# Reshaping an antibody Fv against a Photobacterium RNA polymerase sigma factor

Our target was this sigma factor sequence, possibly a single domain: MNILNNGLLNESDLICFFQKNRIKRNEIFSLLIKPYWSSLYSRCMYRINDRSSIDDVVQDVLLRIYQALPKYFHKGMFKTWIYTIADNVCYSHLAKKMIYNKKKHFNK

Our starting antibody Fv was: VH: QVQLVESGGNVVQPGRSLRLSCTASGFISIFTDFHWVRQAPDKGLEWVAIIRQQSGRQFYADSVKGRFTISRDNSKDTLYLQMNSLRAEDTAVYYCAKSNYQFYQYYGMDVWGQGTTVTVSS VL: DIQMTQSPSTLSASVGDRVTITCRASQSISSNLAWYQQKPGKAPKLLIYKASTLQSGVPSRFSGSGSGTEFTLTISGLQPDDFATYYCQQYYSGYTFGQGTKVEIK

Folding the sequences together gives this model.
Amino acid sequence: MNILNNGLLNESDLICFFQKNRIKRNEIFSLLIKPYWSSLYSRCMYRINDRSSIDDVVQDVLLRIYQALPKYFHKGMFKTWIYTIADNVCYSHLAKKMIYNKKKHFNK
Amino acid sequence: QVQLVESGGNVVQPGRSLRLSCTASGFISIFTDFHWVRQAPDKGLEWVAIIRQQSGRQFYADSVKGRFTISRDNSKDTLYLQMNSLRAEDTAVYYCAKSNYQFYQYYGMDVWGQGTTVTVSS
Amino acid sequence: DIQMTQSPSTLSASVGDRVTITCRASQSISSNLAWYQQKPGKAPKLLIYKASTLQSGVPSRFSGSGSGTEFTLTISGLQPDDFATYYCQQYYSGYTFGQGTKVEIK
């Protein structure tokens, strides 16, 4: 929860607070993503269909959203926007797998 | 802030089963993973198992693989360790712990419970 | 499996001393190392992660260094609260603890 308003902020408020407040970004990000987490994971798993890769793909998705969120400005499109990022990350992962697997630290 | 409390430790005979519980309170981020770590009397720490919150994937130390199962009930903020086919060498204090794993960075096991004692003896 | 060996197993020190504990990995783990403090009857407490990053709320007299296979924990100006057992933990592949180093009053 936000340190100032536990449970009172809607999605638009959380996005704005994330963009303006560099301290607590990790907590705000978790609150923003939590309602979509199950559907994001299912979406990635459907596309990747490889349990050994899924942890890395999910980390890439979350990182890409985190890095892009400071410049997000599309009112009312947040769900569609994060799903688009997830799809693009999944397609990039599949393309890399076809050439050569990317190397990552895992088992954490 | 985040607190973890273990329960379910007991004295049991070899070959029996026991289920440990760990109740989490406070804010649990999407980056949180949960562990069981044990410590035999007068011995060091031994990692036992992890469950990843994001994927639900589970990993185990070789010493418990096939006998122990880590699981989580998100609706109750409760972590479990099902221990089957218990052996004398499983005698230990069992801690639950949480860590954050965020963007390929592990932040250590930053919250621990107080532990629950399991004694396996005839 | 990656094995972690700590040295010394026990050391005796006085308040105010500079104490150094070494942890050696059986293969390179880059900087994927954490340090914990444990007092008798208590749960471990995280001190350092990523070899050298101090956990929030940990006194600045604790520091960590190293990369690859050799790592050190240093306590500069030992305090009464610091007499405890210290564990390293690798997290490059799996989660393996060292056997511990007990710091005792001289």

The site was helical, with a hydrophobic stretch including Trp37, Val58 and Leu62 beside the acidic Asp55, Asp56 and Asp60. All three heavy-chain binding loops reached it. I'll mark the binder's heavy and light chains H: and L:, leave target residues unprefixed, and number each chain sequentially. Every structure and outcome here was computed, and none was measured.

## H:isoleucine 30 to valine, H:arginine 52 to aspartate

At the start, H:Ile30 lay against Ser30, Ile33, Lys34 and Leu62, while H:Arg52 formed a salt bridge with Asp55. The binder with both mutations was predicted to bind far less avidly than the starting design. No reliable pose emerged, though an aspartate facing Asp55 could have been repelled.

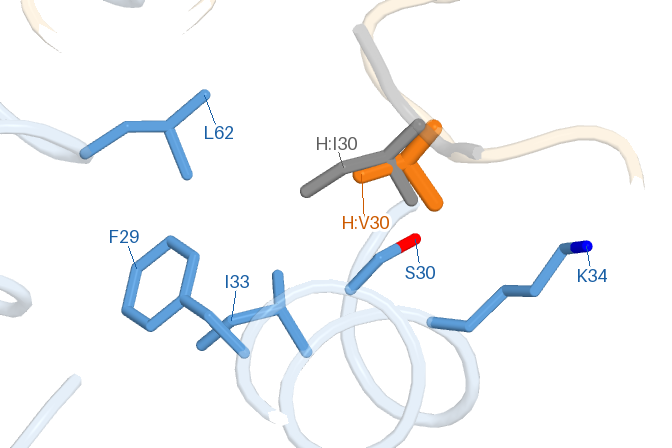
H:isoleucine 30 to valine is overlaid on the earlier pose near Ile33 and Leu62, with the old side chain gray, the new orange and target residues blue. Here and below, any dashes link polar atoms that lie close in one sampled model; some don't hold up in repeat predictions, and the text doesn't count them.

## H:tyrosine 101 to asparagine, L:glycine 94 to tyrosine, L:tyrosine 95 to threonine

H:Tyr101 rested on Gln59; neither light-chain residue had a steady target contact. This mutant was expected to bind far less avidly than the start. Its placement was uncertain, so contacts could not explain why.

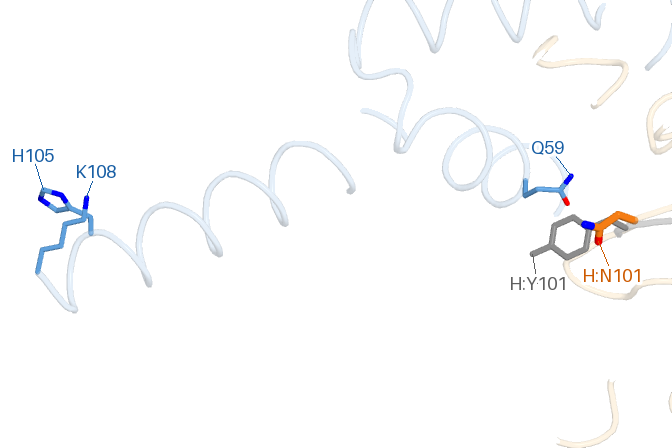
H:tyrosine 101 to asparagine is shown with Gln59, His105 and Lys108.

## H:tyrosine 104 to serine

H:Tyr104 hydrogen-bonded to Asp56, Gln59 and Asp60, and leaned on Gln59, Asp60 and Lys104. With serine in place, predicted binding was about the same, and the start remained the best design so far. Of those contacts, only the backbone bond to Gln59 survived, suggesting the ring mattered less than it appeared to.

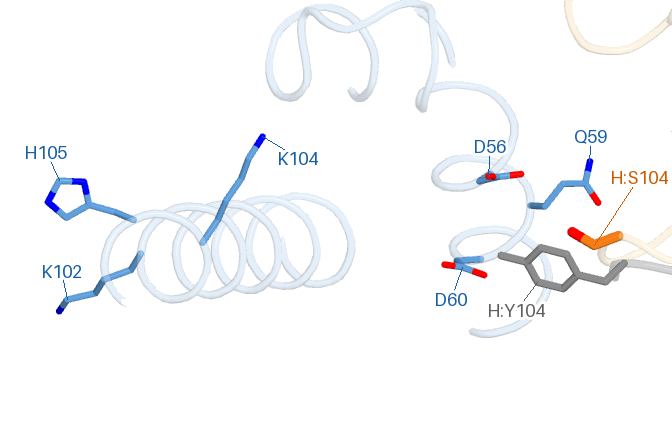
H:tyrosine 104 to serine is shown with Asp56, Gln59 and Asp60.

## H:arginine 52 to glutamine, H:phenylalanine 59 to asparagine

H:Arg52 paired with Asp55, which H:Phe59 only grazed. With these mutations, the modelled binder appeared to underperform the start. The pose shifted, H:Gln52 hydrogen-bonded to His105, and H:Asn59 brushed Asn107. Losing both the salt bridge and H:Ser55's bond to Asp55 may have loosened the loop.

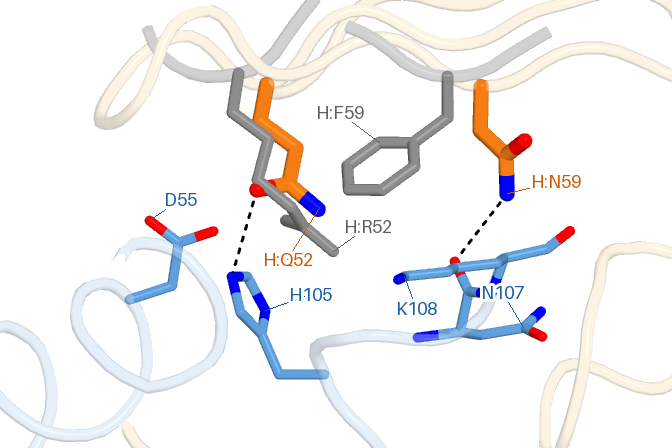
H:arginine 52 to glutamine and H:phenylalanine 59 to asparagine appear with Asp55, His105 and Asn107.

## H:glutamine 53 to isoleucine, H:glutamine 54 to alanine, L:tyrosine 95 to glutamine

H:Gln54 sat against Trp37 and Val58 and hydrogen-bonded to Gln59. H:Gln53 skimmed Trp37, and L:Tyr95 had no lasting contact. The mutated binder was predicted to bind far less avidly than the start. It found no dependable pose; alanine may have been too small, but its effect was not isolated.

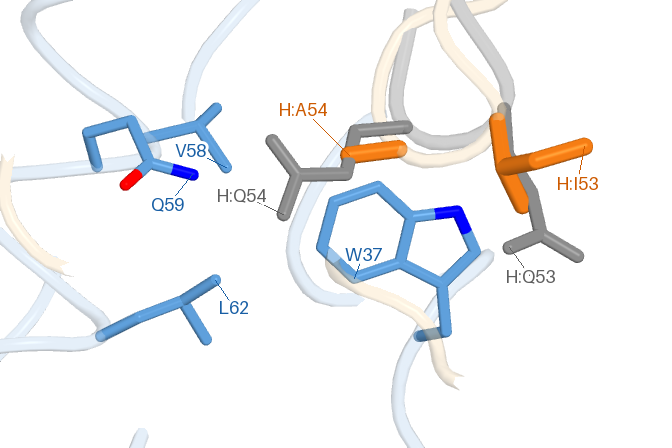
H:glutamine 54 to alanine and H:glutamine 53 to isoleucine appear with Trp37 and Val58.

## H:glutamine 54 to leucine

Here H:Gln54, a polar residue against Trp37 and Val58, changed alone. The leucine mutant was expected to bind more avidly than the start, and became the best design so far. H:Leu54 gave up the Gln59 hydrogen bond, kept its backbone bond to Trp37, and extended its packing to Leu62. Hydrocarbon probably suited this greasy patch better than an amide, which is costly to strip of water.

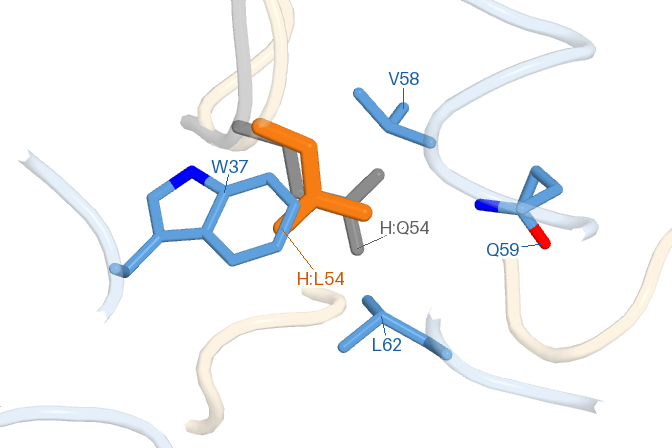
H:glutamine 54 to leucine is shown with Trp37, Val58 and Leu62.

## H:arginine 52 to lysine, H:leucine 54 to phenylalanine

H:Arg52 still held Asp55, and H:Leu54 covered Trp37, Val58 and Leu62. With both replaced, computed binding was far weaker than for the leucine design. H:Lys52 scarcely reached Asp55. H:Phe54 covered the same patch, but its backbone bond to Trp37 vanished, as did H:Ser55's to Tyr41. Perhaps the bulkier ring displaced the loop, though lysine may have contributed.

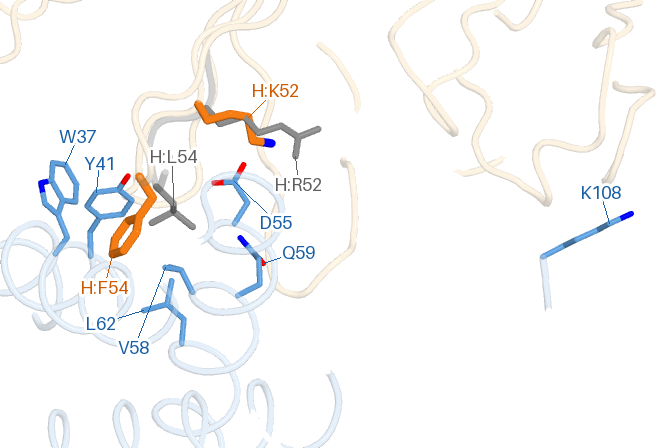
H:leucine 54 to phenylalanine and H:arginine 52 to lysine appear with Trp37, Tyr41 and Asp55.

## H:arginine 52 to serine, H:leucine 54 to isoleucine

The same Asp55 bridge and hydrophobic patch were involved here. With this pair in place, the modelled binder appeared to fall far short of the leucine design. No trustworthy pose resulted. Serine's short reach or isoleucine's branching near the backbone might have been responsible.

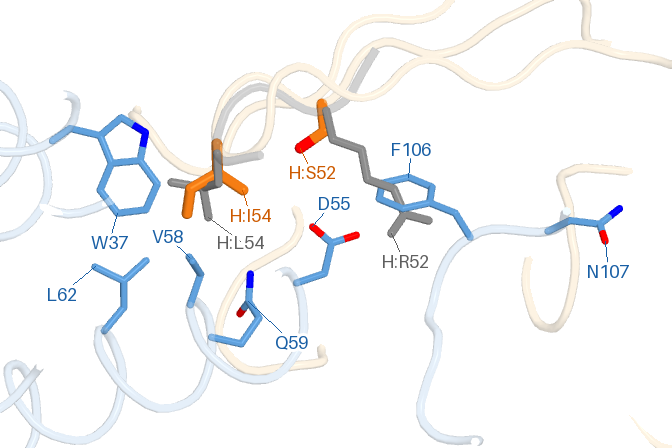
H:leucine 54 to isoleucine and H:arginine 52 to serine appear with Trp37, Asp55 and Val58.

## H:serine 29 to proline

H:Ser29, in the first heavy-chain loop, only brushed Ser30. The binder with proline was predicted to bind far less avidly than the best design so far. Proline brushed Ser30 too, while H:Phe27 gained contact there and H:Arg57 left Arg51. These changes hardly explained the drop; proline may have strained the backbone.

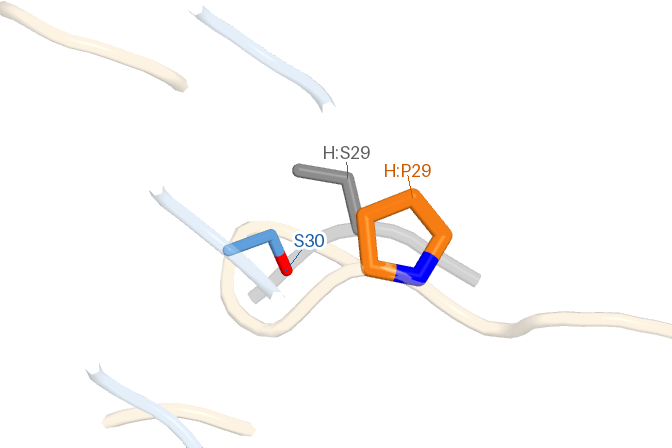
H:serine 29 to proline is shown with Ser30.

## H:phenylalanine 27 to leucine, H:arginine 52 to alanine, H:phenylalanine 103 to leucine

H:Phe27 lay on Glu27 and Leu31, H:Arg52 bridged to Asp55, and H:Phe103 nestled against Leu62, Leu63 and Tyr66. The triple mutant was expected to bind far less avidly than the best design so far. It could not be placed reliably, possibly because three contacting side chains shrank together.

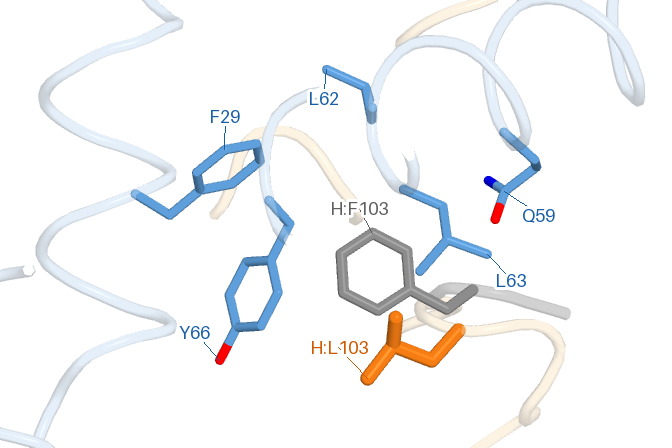
H:phenylalanine 103 to leucine is overlaid on the earlier pose near Leu62, Leu63 and Tyr66.

## H:tyrosine 101 to glutamate, H:phenylalanine 103 to isoleucine, L:glycine 94 to aspartate

Both aromatic residues made backbone bonds to Gln59, while L:Gly94 had no steady partner. With these mutations in place, predicted binding was far weaker than for the best design so far. The pose was unresolved. Losing rings, or adding acids near an acidic surface, could have hurt.

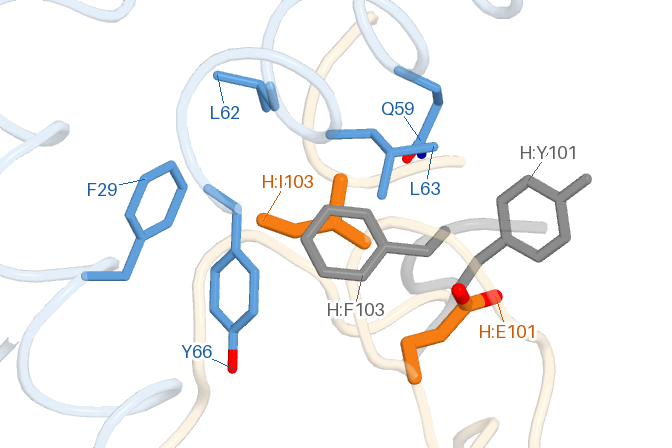
H:phenylalanine 103 to isoleucine and H:tyrosine 101 to glutamate appear with Gln59, Leu63 and Tyr66.

## H:phenylalanine 103 to tyrosine, H:tyrosine 104 to phenylalanine, L:tyrosine 92 to arginine

H:Phe103 faced Leu62, Leu63 and Tyr66, H:Tyr104 bonded to Asp56, Gln59 and Asp60, and L:Tyr92 made no consistent contact. So mutated, the modelled binder appeared to greatly underperform the best design so far. Without a credible pose, a hydroxyl buried among leucines was only one possible cause.

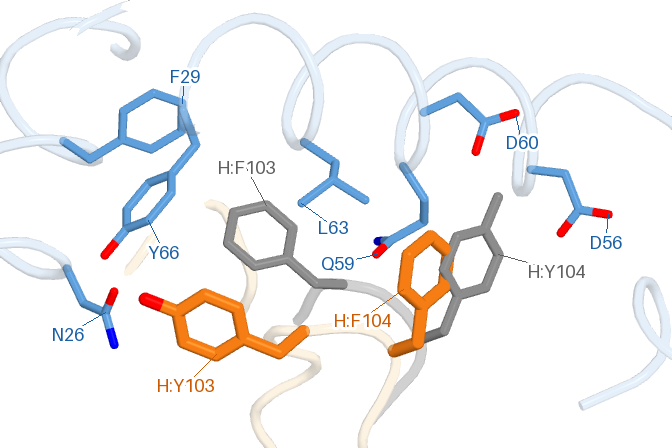
H:phenylalanine 103 to tyrosine and H:tyrosine 104 to phenylalanine are overlaid on the earlier pose near Asp60 and Leu63.

## H:glycine 56 to glutamate, H:glutamine 102 to isoleucine

H:Gly56 grazed Arg51, and H:Gln102 hydrogen-bonded to Asn26. The binder with these mutations was predicted to bind more avidly than the best design so far, and both were carried forward. H:Glu56 lay against Tyr41 and made a backbone bond to Arg51, H:Ile102 rested on Asn26, and H:Ser55 settled against Ile54 and Asp55. Added packing in either loop may have helped.

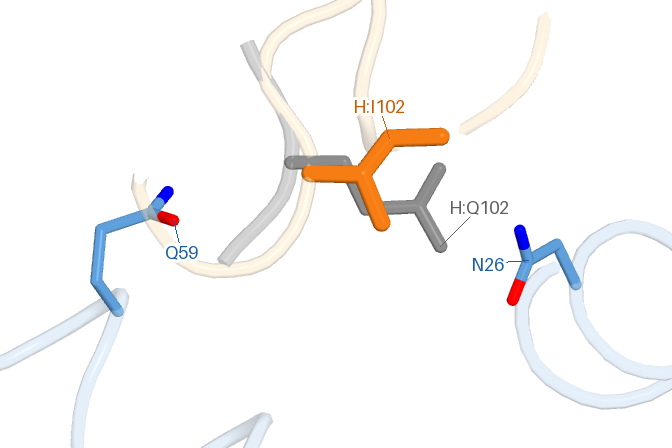
H:glutamine 102 to isoleucine is shown with Asn26 and Gln59.

## H:arginine 52 to lysine, H:glutamate 56 to arginine, L:glycine 94 to asparagine

H:Arg52 paired with Asp55, H:Glu56 met Tyr41 and Arg51, and L:Gly94 lacked a stable contact. This mutant was expected to bind more avidly than the best design so far, and replaced it. H:Lys52 only skimmed Asp55, H:Arg56 kept the Tyr41 packing, and L:Asn94 found no partner, so contacts did not explain the gain. Trading an acid for a base may have suited the nearby aspartates. The H:Arg52 bridge, at least, seemed dispensable here.

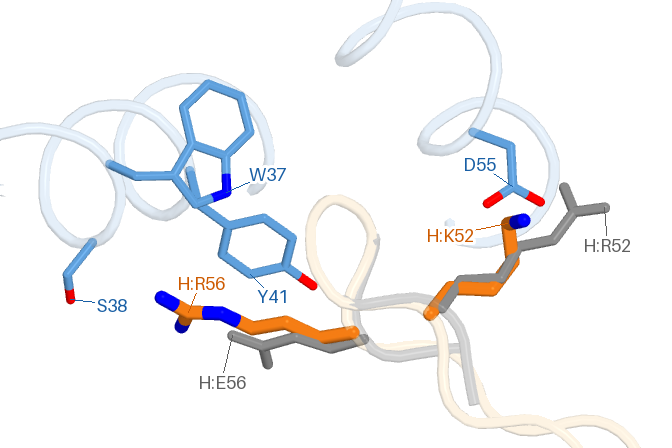
H:glutamate 56 to arginine and H:arginine 52 to lysine appear with Tyr41 and Asp55.

## H:serine 29 to arginine, H:arginine 56 to tyrosine

H:Ser29 lightly touched Ser30, and H:Arg56 leaned on Tyr41. With both mutations in place, computed binding was far weaker than for the best design so far. No convincing pose emerged. Like the proline result, this might reflect a need for H:Ser29, though tyrosine could equally have been the cause.

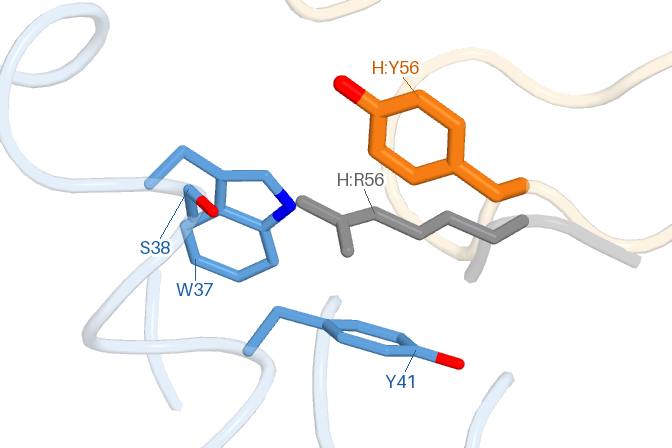
H:arginine 56 to tyrosine is overlaid on the earlier pose near Trp37, Ser38 and Tyr41.

## H:phenylalanine 27 to methionine, H:leucine 54 to serine, H:tyrosine 104 to arginine

H:Phe27 touched Glu27 and Leu31, H:Leu54 covered its hydrophobic patch, and H:Tyr104 lay along Asp56, Gln59 and Asp60. With these replaced, the modelled binder appeared to underperform the best design so far. H:Met27 moved to Leu4, and H:Arg104 formed a salt bridge with Asp60. H:Ser54 still touched Trp37 but lost Val58 and Leu62, which may have outweighed the new bridge.

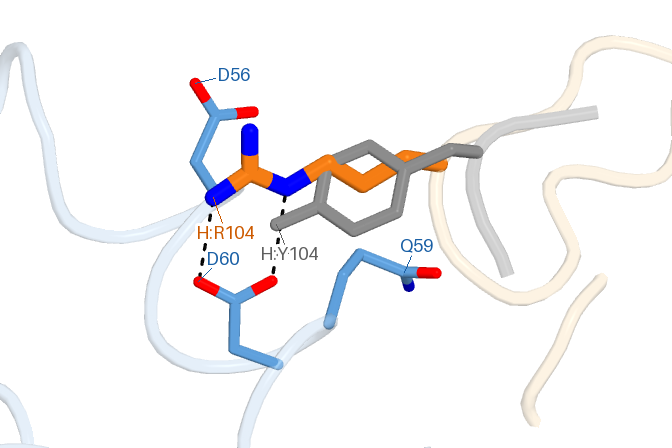
H:tyrosine 104 to arginine is shown with Asp56, Gln59 and Asp60.

## What this target wants from a binder

The best design overall carried H:Lys52, H:Leu54, H:Arg56, H:Ile102 and L:Asn94. Its interface was confidently modelled, and it was predicted to bind far better than the start.

Its sequence was: VH: QVQLVESGGNVVQPGRSLRLSCTASGFISIFTDFHWVRQAPDKGLEWVAIIKQLSRRQFYADSVKGRFTISRDNSKDTLYLQMNSLRAEDTAVYYCAKSNYIFYQYYGMDVWGQGTTVTVSS VL: DIQMTQSPSTLSASVGDRVTITCRASQSISSNLAWYQQKPGKAPKLLIYKASTLQSGVPSRFSGSGSGTEFTLTISGLQPDDFATYYCQQYYSNYTFGQGTKVEIK

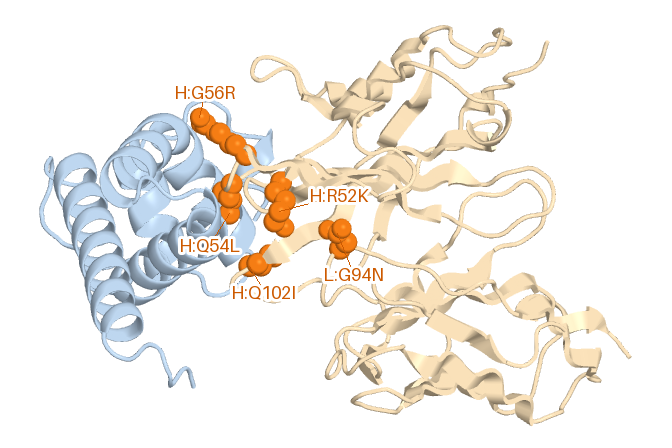
The final complex shows the target in pale blue, the binder in pale orange, and side chains differing from the start as orange spheres.

So what did the predictions favor? Most clearly, they favored a medium-sized hydrophobic side chain, leucine, at H:54 against Trp37, Val58 and Leu62. That was the only gain traced to a single mutation. Long side chains at H:56 on Tyr41 and isoleucine at H:102 on Asn26 featured in gains shared with other mutations.

Around these, the final interface rested on hydrophobic H:Phe27, H:Ile30 and H:Phe31, on H:Phe103 against Leu62, Leu63 and Tyr66, and on backbone bonds to Gln59. H:Ser55 and the positively charged H:Arg57 held Asp55. Every favored design kept a base at H:52, with or without a salt bridge, while H:104 tolerated serine.

The predictions argued against proline at H:29. More tentatively, because those mutations never came alone, they also argued against neutral or acidic residues at H:52, small, beta-branched or aromatic residues at H:54, and replacing H:Phe103.